# Side-chain edits in a nanobody against a UxaA family hydrolase

Target, a UxaA family hydrolase from Gilvimarinus (possibly a single domain): MTSLAGPLQLLLLHPADNVLISVQNLCAGTKVEVEGLCYQMVEPIPVGYKVARFDLSVGTKIMRYGVPIGSLFHPVKAGGLVHLHNLQSDYLASHTRQSVIQQNPYRSNSGE

Starting binder, a nanobody (VHH): EVQLVESGGGLVQAGGSLRLSCVASGIGANIYAMAWYRQPPGNERDWVATIRGSKTYYADSVKGRFTVSRDNAKNTLYLQMNSLEPEDTATYYCWDLIKGIWGQGTLVTVSS

Computed backbone of the complex, before any changes:
């Protein structure tokens, strides 16, 4: 029998969110009910971190409190951690252009 | 910039009561989704209570003794603590679940 939620473990901040916020450290395998849906943590989740509300594919915009905060570059199952290992800021395009502009001084010496 | 400042801690005998306050200030401050945590001496920070919108949630150890509430006009979160026990001795922190911001804490000492 799935135990009814005792103390609060995950919180949905906004109906449009595709992540939940942990309010406690959660072990892998912990079962949690949020708003009538059951989740099983697929990995350890530290307090204050984001947990996938659904199975989410690469490229999905992550919504937190109704605001897009980035996009996945790895897929994640419901109950999985959403953090820097699979979530990137949509700001990266500027960084890529800067990398192309930078010249390696050491590289230009010997071949020419 | 949002800041959280807790107050109302102090020394109280077992069976007594205290009311803690957490004032949220700064541009964009709101108290829609807030939580109380406590850190007993030499231990990790434990979840105490959460308020999100009109819903409240409590750790089993404090149910029936503690009440979380807020005053939106003052941007102030409250924790009413009744029937205090020595095990309630801790530094109490408020946490803004939306902005991910912690207060500085207020010490509560319950003597037997």
């Amino acid at each position: 029998m799935t135990s009814l939620a005792g103390p609060l473990q995950l919180l949905l901040l906004h109906p449009a969110d595709n992540v939940l916020i942990s309010v406690q450290n959660l072990c892998a395998g912990t079962k949690v009910e949020v708003e009538g849906l059951c989740y099983q943590m697929v990995e350890p989740i530290p307090v204050g971190y984001k947990v996938a509300r659904f199975d989410l594919s690469v490229g999905t915009k992550i919504m937190r409190y109704g605001v897009p905060i980035g996009s996945l570059f790895h897929p994640v199952k419901a109950g999985g951690l959403v953090h820097l290992h699979n979530l990137q800021s949509d700001y990266l395009a500027s960084h890529t252009r800067q990398s192309v502009i930078q010249q390696n001084p050491y590289r230009s010496n010997s071949g020419e | 910039e949002v800041q959280l400042v807790e107050s109302g801690g102090g020394l109280v005998q077992a069976g007594g009561s205290l009311r803690l306050s957490c004032v949220a200030s700064g541009i964009g401050a709101n108290i829609y989704a807030m939580a109380w945590y406590r850190q007993p001496p030499g231990n990790e920070r434990d979840w105490v209570a959460t308020i999100r919108g009109s819903k409240t949630y409590y750790a089993d150890s404090v149910k029936g003794r503690f009440t979380v509430s807020r005053d939106n006009a003052k941007n102030t979160l409250y924790l009413q603590m009744n029937s205090l026990e020595p095990e309630d001795t801790a530094t109490y922190y408020c946490w803004d679940l939306i902005k991910g911001i912690w207060g500085q804490g207020t010490l509560v000492t319950v003597s037997s």

The modelled site combined strand residues Ile21 and Arg64 of the target with several loops. These supplied nonpolar side chains, including Pro7, Leu8, Leu11, Leu13, Val23 and Val47, along with polar Gln24 and Asn25 and aromatic Tyr65. Numbering is sequential along each chain and follows no antibody scheme.

All structures and effects were computed, and none was measured in an experiment. A script chose the edits, and each mutant was compared with the parent sequence, meaning the best design up to that point. The starting nanobody could not be placed reliably on the target.

## Gly100Glu

The CDR3 edit Gly100Glu was predicted to stabilize the complex greatly. The nanobody now adopted a defined position, with Glu100 lying against target Arg64 and forming a salt bridge to it. Glycine has no side chain to offer an arginine, so the new charge pair probably anchored the loop. This mutant became the parent sequence.

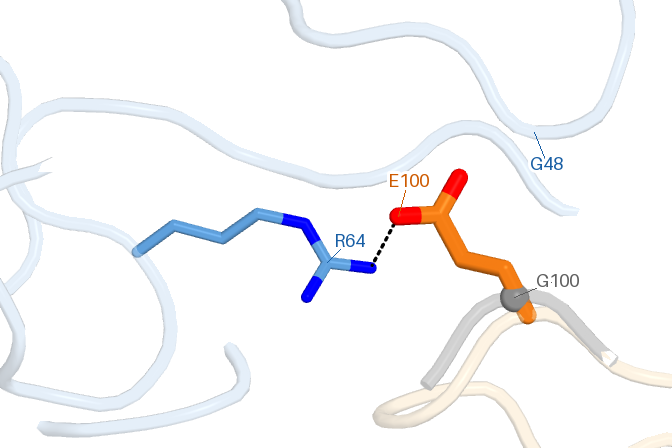
Gly100Glu beside target Gly48 and Arg64, with the old residue in gray, the new side chain in orange and target residues in blue. Only one of the repeated predictions is pictured each time, with dashes for its possible hydrogen bonds; the text follows the consensus of the predictions, so the two can differ.

## Leu97Pro

Leu97Pro, also in CDR3, scored about level with the parent sequence. Proline preserved the hydrogen bond from the binder's backbone to target Arg64 and added contacts with target Leu11 and Leu13, while binder Ile98 also reached Leu13. The extra packing brought no evident benefit, and leucine was retained.

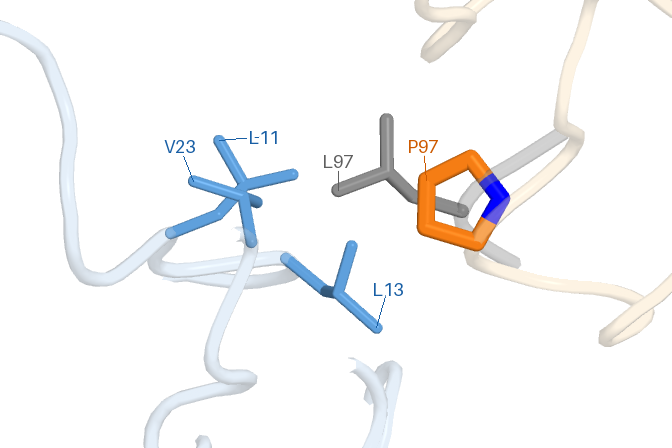
Leu97Pro with target Leu11, Leu13 and Val23.

## Tyr32Asn and Ala33Gly

Together, the CDR1 edits Tyr32Asn and Ala33Gly were predicted to destabilize the complex severely. Tyr32 had rested against target Tyr65 and Ala33 had grazed target Leu13, whereas the mutant had no dependable binding geometry. Loss of aromatic packing or the added flexibility of glycine could have been responsible, and neither edit was kept.

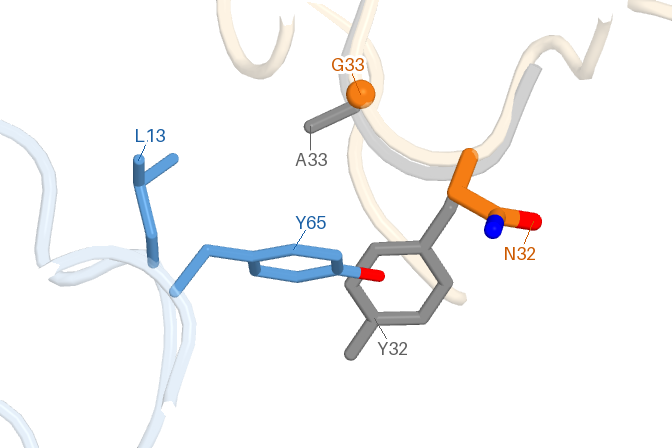
Tyr32Asn and Ala33Gly with target Leu13 and Tyr65.

## Lys55Tyr and Trp95His

The mutant combining Lys55Tyr in CDR2 with Trp95His in CDR3 came out behind in the prediction. Lys55 had formed a salt bridge with target Glu35, and Trp95 had brushed target Gly48. Neither replacement made a lasting contact, and binder Arg52 lost its hydrogen bond to the backbone of target Leu12. The cost could not be assigned to either edit, and both were dropped.

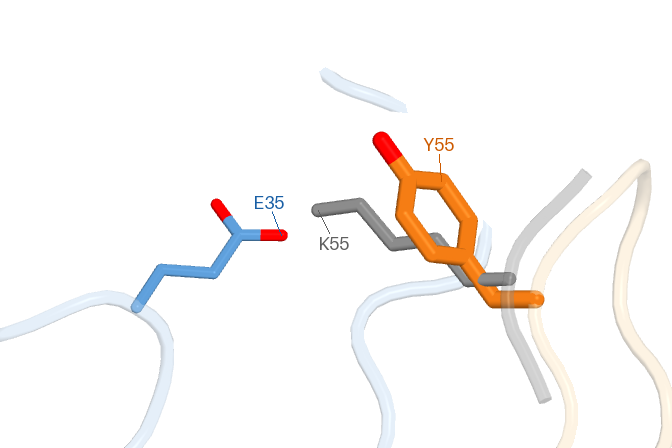
Lys55Tyr with target Glu35.

## Leu97Tyr

With Leu97Tyr, the nanobody was predicted to bind better. Like leucine, tyrosine bonded through its backbone to target Arg64, but it also packed against target Leu11 and Val23. A broad ring suits such nonpolar surfaces. Since proline had touched Leu11 without benefit, the reach toward Val23 may have made the difference. Tyr97 joined Glu100 in the parent sequence.

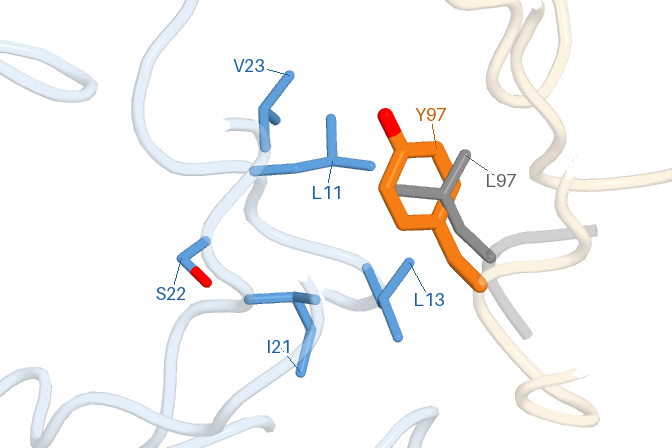
Leu97Tyr with target Leu11, Leu13, Ile21, Ser22 and Val23.

## Asn30Ser

The predicted effect of Asn30Ser was negligible. Neither side chain engaged the target consistently from this CDR1 position, so exchanging one small polar group for another probably had little to alter. Asn30 stayed.

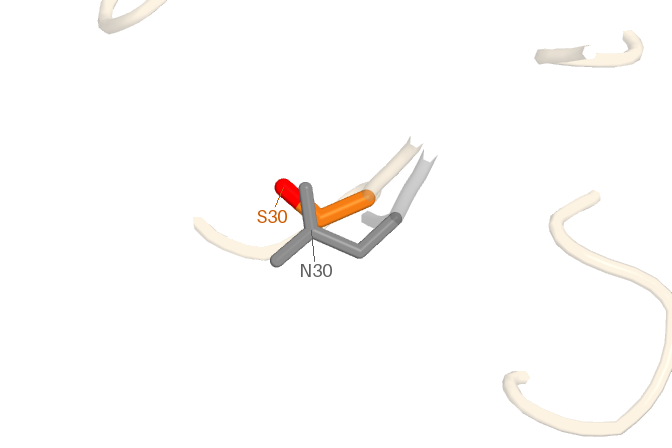
Asn30Ser, with the old binder superimposed on the new pose and no target residue near enough to draw.

## Tyr57Asp and Ile98Lys

Tyr57Asp in CDR2, paired with Ile98Lys in CDR3, scored far below the parent sequence. The new residues still touched target Leu8 and Tyr65, respectively, but the backbone of residue 98 no longer bonded to target Arg64. Both edits placed a charge against a largely nonpolar partner, where shedding water was probably costly. The pair was rejected.

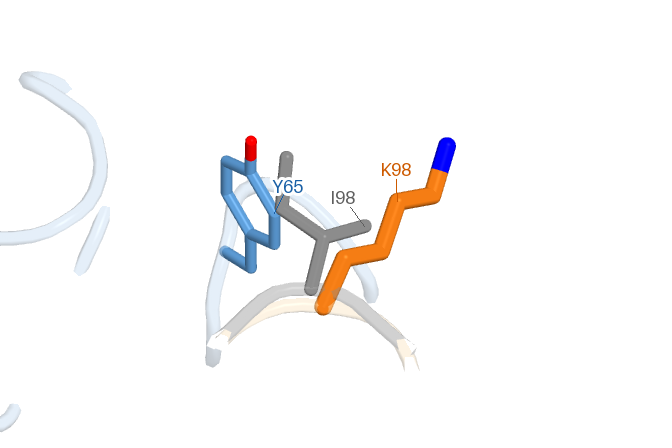
Ile98Lys beside target Tyr65, with the old binder superimposed on the new pose.

## Tyr58Ile

Tyr58Ile left the predicted stability essentially unchanged. This CDR2 tyrosine had made only glancing contact with target Pro7, and isoleucine made none that persisted. The contact apparently contributed little, and the edit was not adopted.

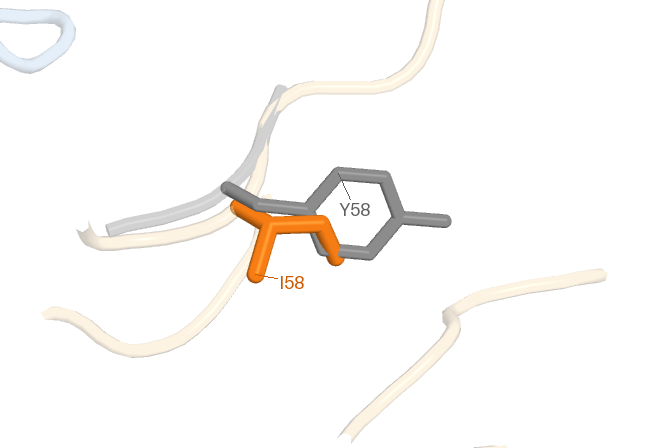
Tyr58Ile, with no target residue close enough to be shown.

## Tyr57Ile and Ile98Val

A mutant carrying Tyr57Ile and Ile98Val was predicted to bind much worse. Residue 57 still met target Leu8, and residue 98 kept both its packing against target Tyr65 and its backbone bond to target Arg64. The contacts therefore did not explain the loss, although the smaller side chains may have filled the interface less completely. Both edits were discarded.

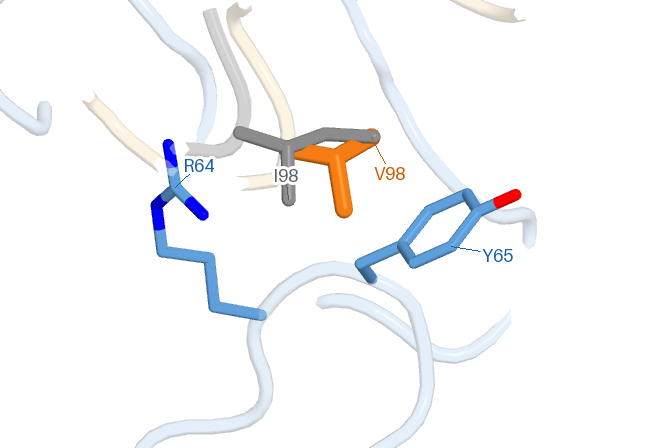
Ile98Val with target Arg64 and Tyr65.

## Tyr57Trp and Ile98Leu

Tyr57Trp with Ile98Leu came out roughly even in the prediction. The earlier contacts survived, while Trp57 additionally reached target Leu11 and Leu98 reached target Leu13. An aromatic residue at 57 and an aliphatic one of unchanged size at 98 thus seemed acceptable, though opposing effects could have cancelled. The parent sequence stood.

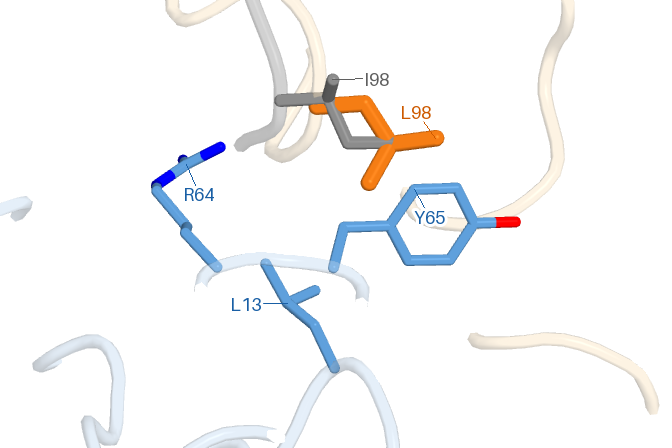
Ile98Leu with target Leu13, Arg64 and Tyr65.

## Tyr57Lys and Ile98Arg

For Tyr57Lys with Ile98Arg, the predicted effect was strongly negative. The original residues had packed against target Leu8 and Tyr65, but the mutant could not be positioned with confidence and was set aside. Positive charges probably suited these surfaces poorly, and Arg98 may also have been repelled by target Arg64.

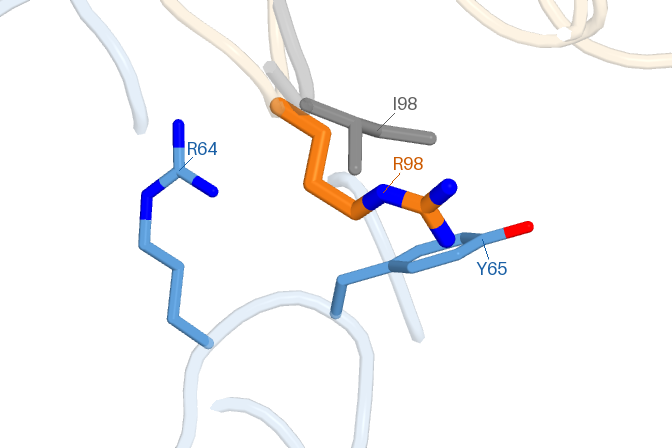
Ile98Arg near target Arg64 and Tyr65, with the mutant superimposed on the earlier design's pose.

## Ile98Phe

Made alone, Ile98Phe scored below the parent sequence. Phenylalanine still lay against target Tyr65, which binder Ala33 now touched as well. However, the backbone bond from residue 98 to target Arg64 disappeared, as did the contact of binder Trp47 with target Gln24. The ring may have been too bulky for the loop to sit as before, and Ile98 remained.

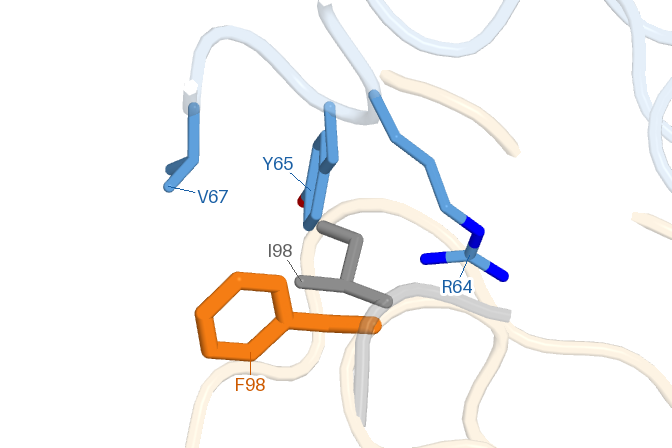
Ile98Phe with target Arg64, Tyr65 and Val67, the old binder being overlaid on the new pose.

## Ile31Leu and Arg52Met

Ile31Leu in CDR1 and Arg52Met in CDR2 together came out ahead in the prediction. Arg52 had touched target Leu11, whereas Met52 packed against both Leu11 and Leu13, and the nanobody shifted on the target. Residue 31 had no stable contact before or after. A flexible, uncharged side chain against the leucines was a plausible source of the gain, but the edits were not tested separately. Both entered the parent sequence.

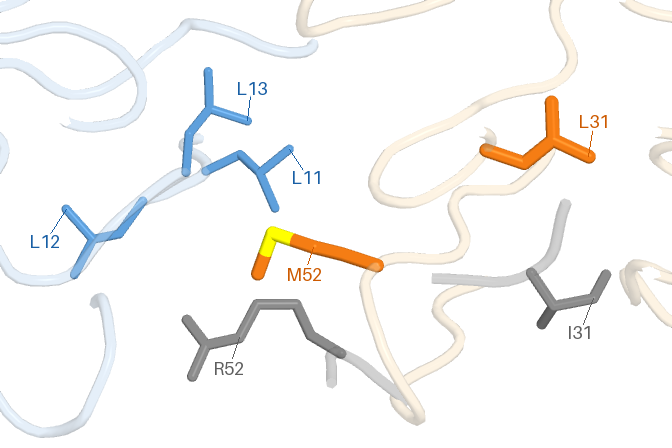
Arg52Met and Ile31Leu with target Leu11, Leu12 and Leu13.

## Glu100Tyr

Glu100Tyr was predicted to destabilize the complex. The salt bridge and packing with target Arg64 were lost, and in an altered pose the tyrosine lay against target Gly48 and hydrogen-bonded to its backbone. These contacts apparently fell short of replacing the charge pair, so glutamate was kept.

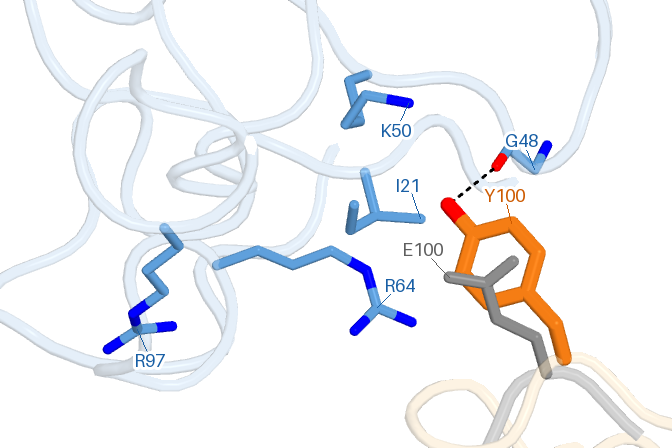
Glu100Tyr with target Ile21, Gly48, Lys50, Arg64 and Arg97.

## Thr50Trp

The CDR2 mutant Thr50Trp fell far behind in the prediction. Threonine had touched target Leu8, and tryptophan extended to Leu11 and Val23 as well. The nanobody moved, however, and its Trp47 and Tyr97 lost contact with target Gln24 and Val23, respectively. The large indole probably crowded out neighbours that were already well placed. The edit was dropped.

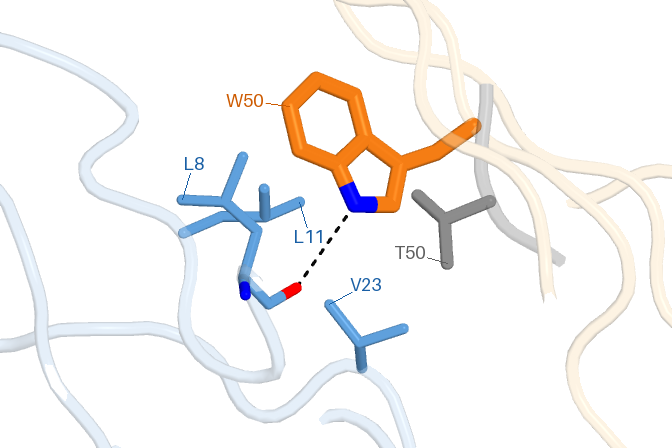
Thr50Trp with target Leu8, Leu11 and Val23.

## Tyr58Ile and Ile98Gln

Combining Tyr58Ile with Ile98Gln had a large negative predicted effect. Residue 58 made no persistent contact in either form, Gln98 retained the interactions with target Arg64 and Tyr65, and binder Tyr97 even gained a contact with target Leu13. Because Tyr58Ile had been neutral in an earlier parent sequence, glutamine was the likelier cause, perhaps through partial burial of its polar amide. Neither edit was carried forward.

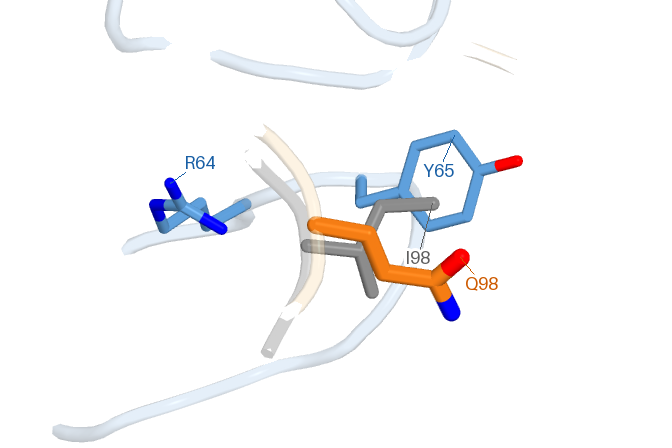
Ile98Gln with target Arg64 and Tyr65.

## Ile98Trp

The Ile98Trp mutant was predicted to bind far worse. Tryptophan kept the contact with target Tyr65 and reached Val67, but the backbone bond to target Arg64 was lost. The pose changed, and binder Tyr97 exchanged target Val23 for Leu13. As with phenylalanine, a ring here appeared to disturb the seating of CDR3, and it was rejected.

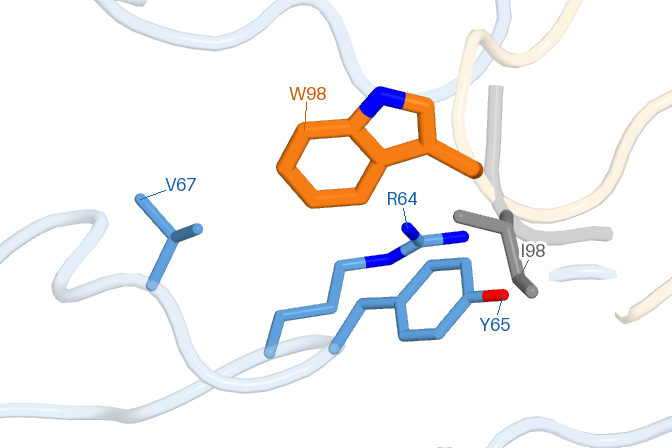
Ile98Trp with target Arg64, Tyr65 and Val67.

## Tyr57Asp

On its own, Tyr57Asp scored below the parent sequence. Aspartate stayed against target Leu8, although the nanobody shifted, and a short carboxylate was presumably a poorer partner for leucine than a ring. This suggested that the edit had contributed to the earlier loss alongside Ile98Lys. Tyr57 was retained.

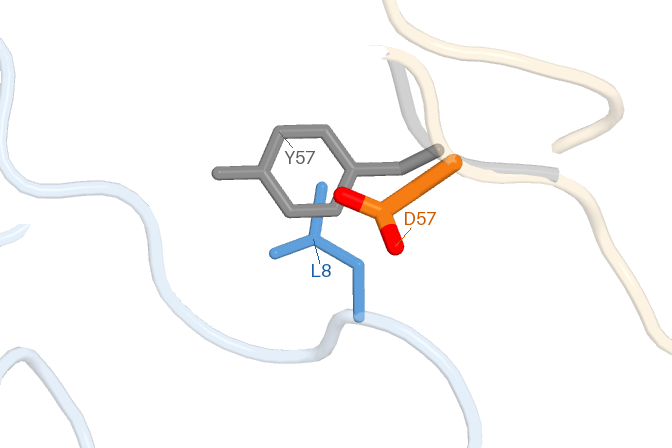
Tyr57Asp with target Leu8.

## Glu100Gln

Glu100Gln was predicted to destabilize the complex greatly. Glutamate had formed the salt bridge to target Arg64, and with glutamine no reliable pose emerged. The two side chains are nearly the same size and shape, so the result pointed to the negative charge as the important feature. The edit was not kept.

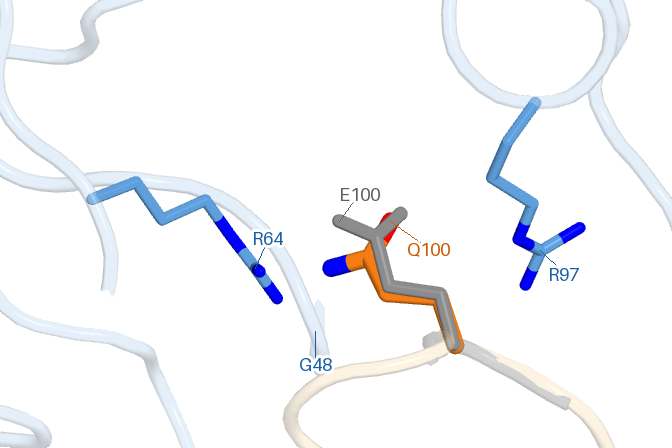
Glu100Gln near target Gly48, Arg64 and Arg97, with the mutant overlaid on the earlier design's pose.

## The resulting design

Best sequence overall: EVQLVESGGGLVQAGGSLRLSCVASGIGANLYAMAWYRQPPGNERDWVATIMGSKTYYADSVKGRFTVSRDNAKNTLYLQMNSLEPEDTATYYCWDYIKEIWGQGTLVTVSS

This design carried Ile31Leu, Arg52Met, Leu97Tyr and Gly100Glu. It scored far above the starting nanobody, and its interface was predicted with moderate confidence.

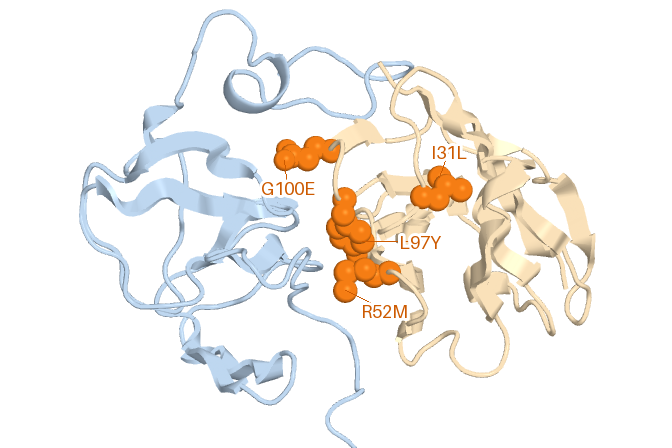
The whole final complex, with the target in pale blue, the binder in pale orange and side chains that differ from the start as orange spheres.

## What the target wanted from a binder

The predictions favored a charge pair with target Arg64, supported by closely fitted nonpolar packing. In CDR3 this meant glutamate at binder position 100, tyrosine at 97 against target Leu11, Ile21 and Val23, and isoleucine, or possibly leucine, at 98 against target Tyr65. The backbones of residues 97 and 98 also hydrogen-bonded to Arg64.

In CDR2, the favored arrangement set a small threonine at 50 and an aromatic residue at 57 against target Leu8. Methionine at 52, introduced together with Leu31, covered target Leu11 and Leu13. In CDR1, Tyr32 met target Tyr65. The binder's framework also took part through residues that were never varied: Tyr37 bonded to the backbone of target Val23 and touched Val47, while Trp47 lay across target Pro7, Leu8, Val23 and Gln24. Binder positions 30 and 58 seemed to matter little.

The predictions argued against removing the charge at binder position 100, placing tryptophan at 50 or an aromatic ring at 98, and putting aspartate at 57. Paired edits also cautioned, less directly, against polar or charged residues at 98, shrinking 57 and 98 together, trimming 32 and 33, and replacing both Lys55 and Trp95. Added contacts were not sufficient in themselves, and larger side chains were disfavored wherever they cost the existing interactions with target Arg64 or Val23.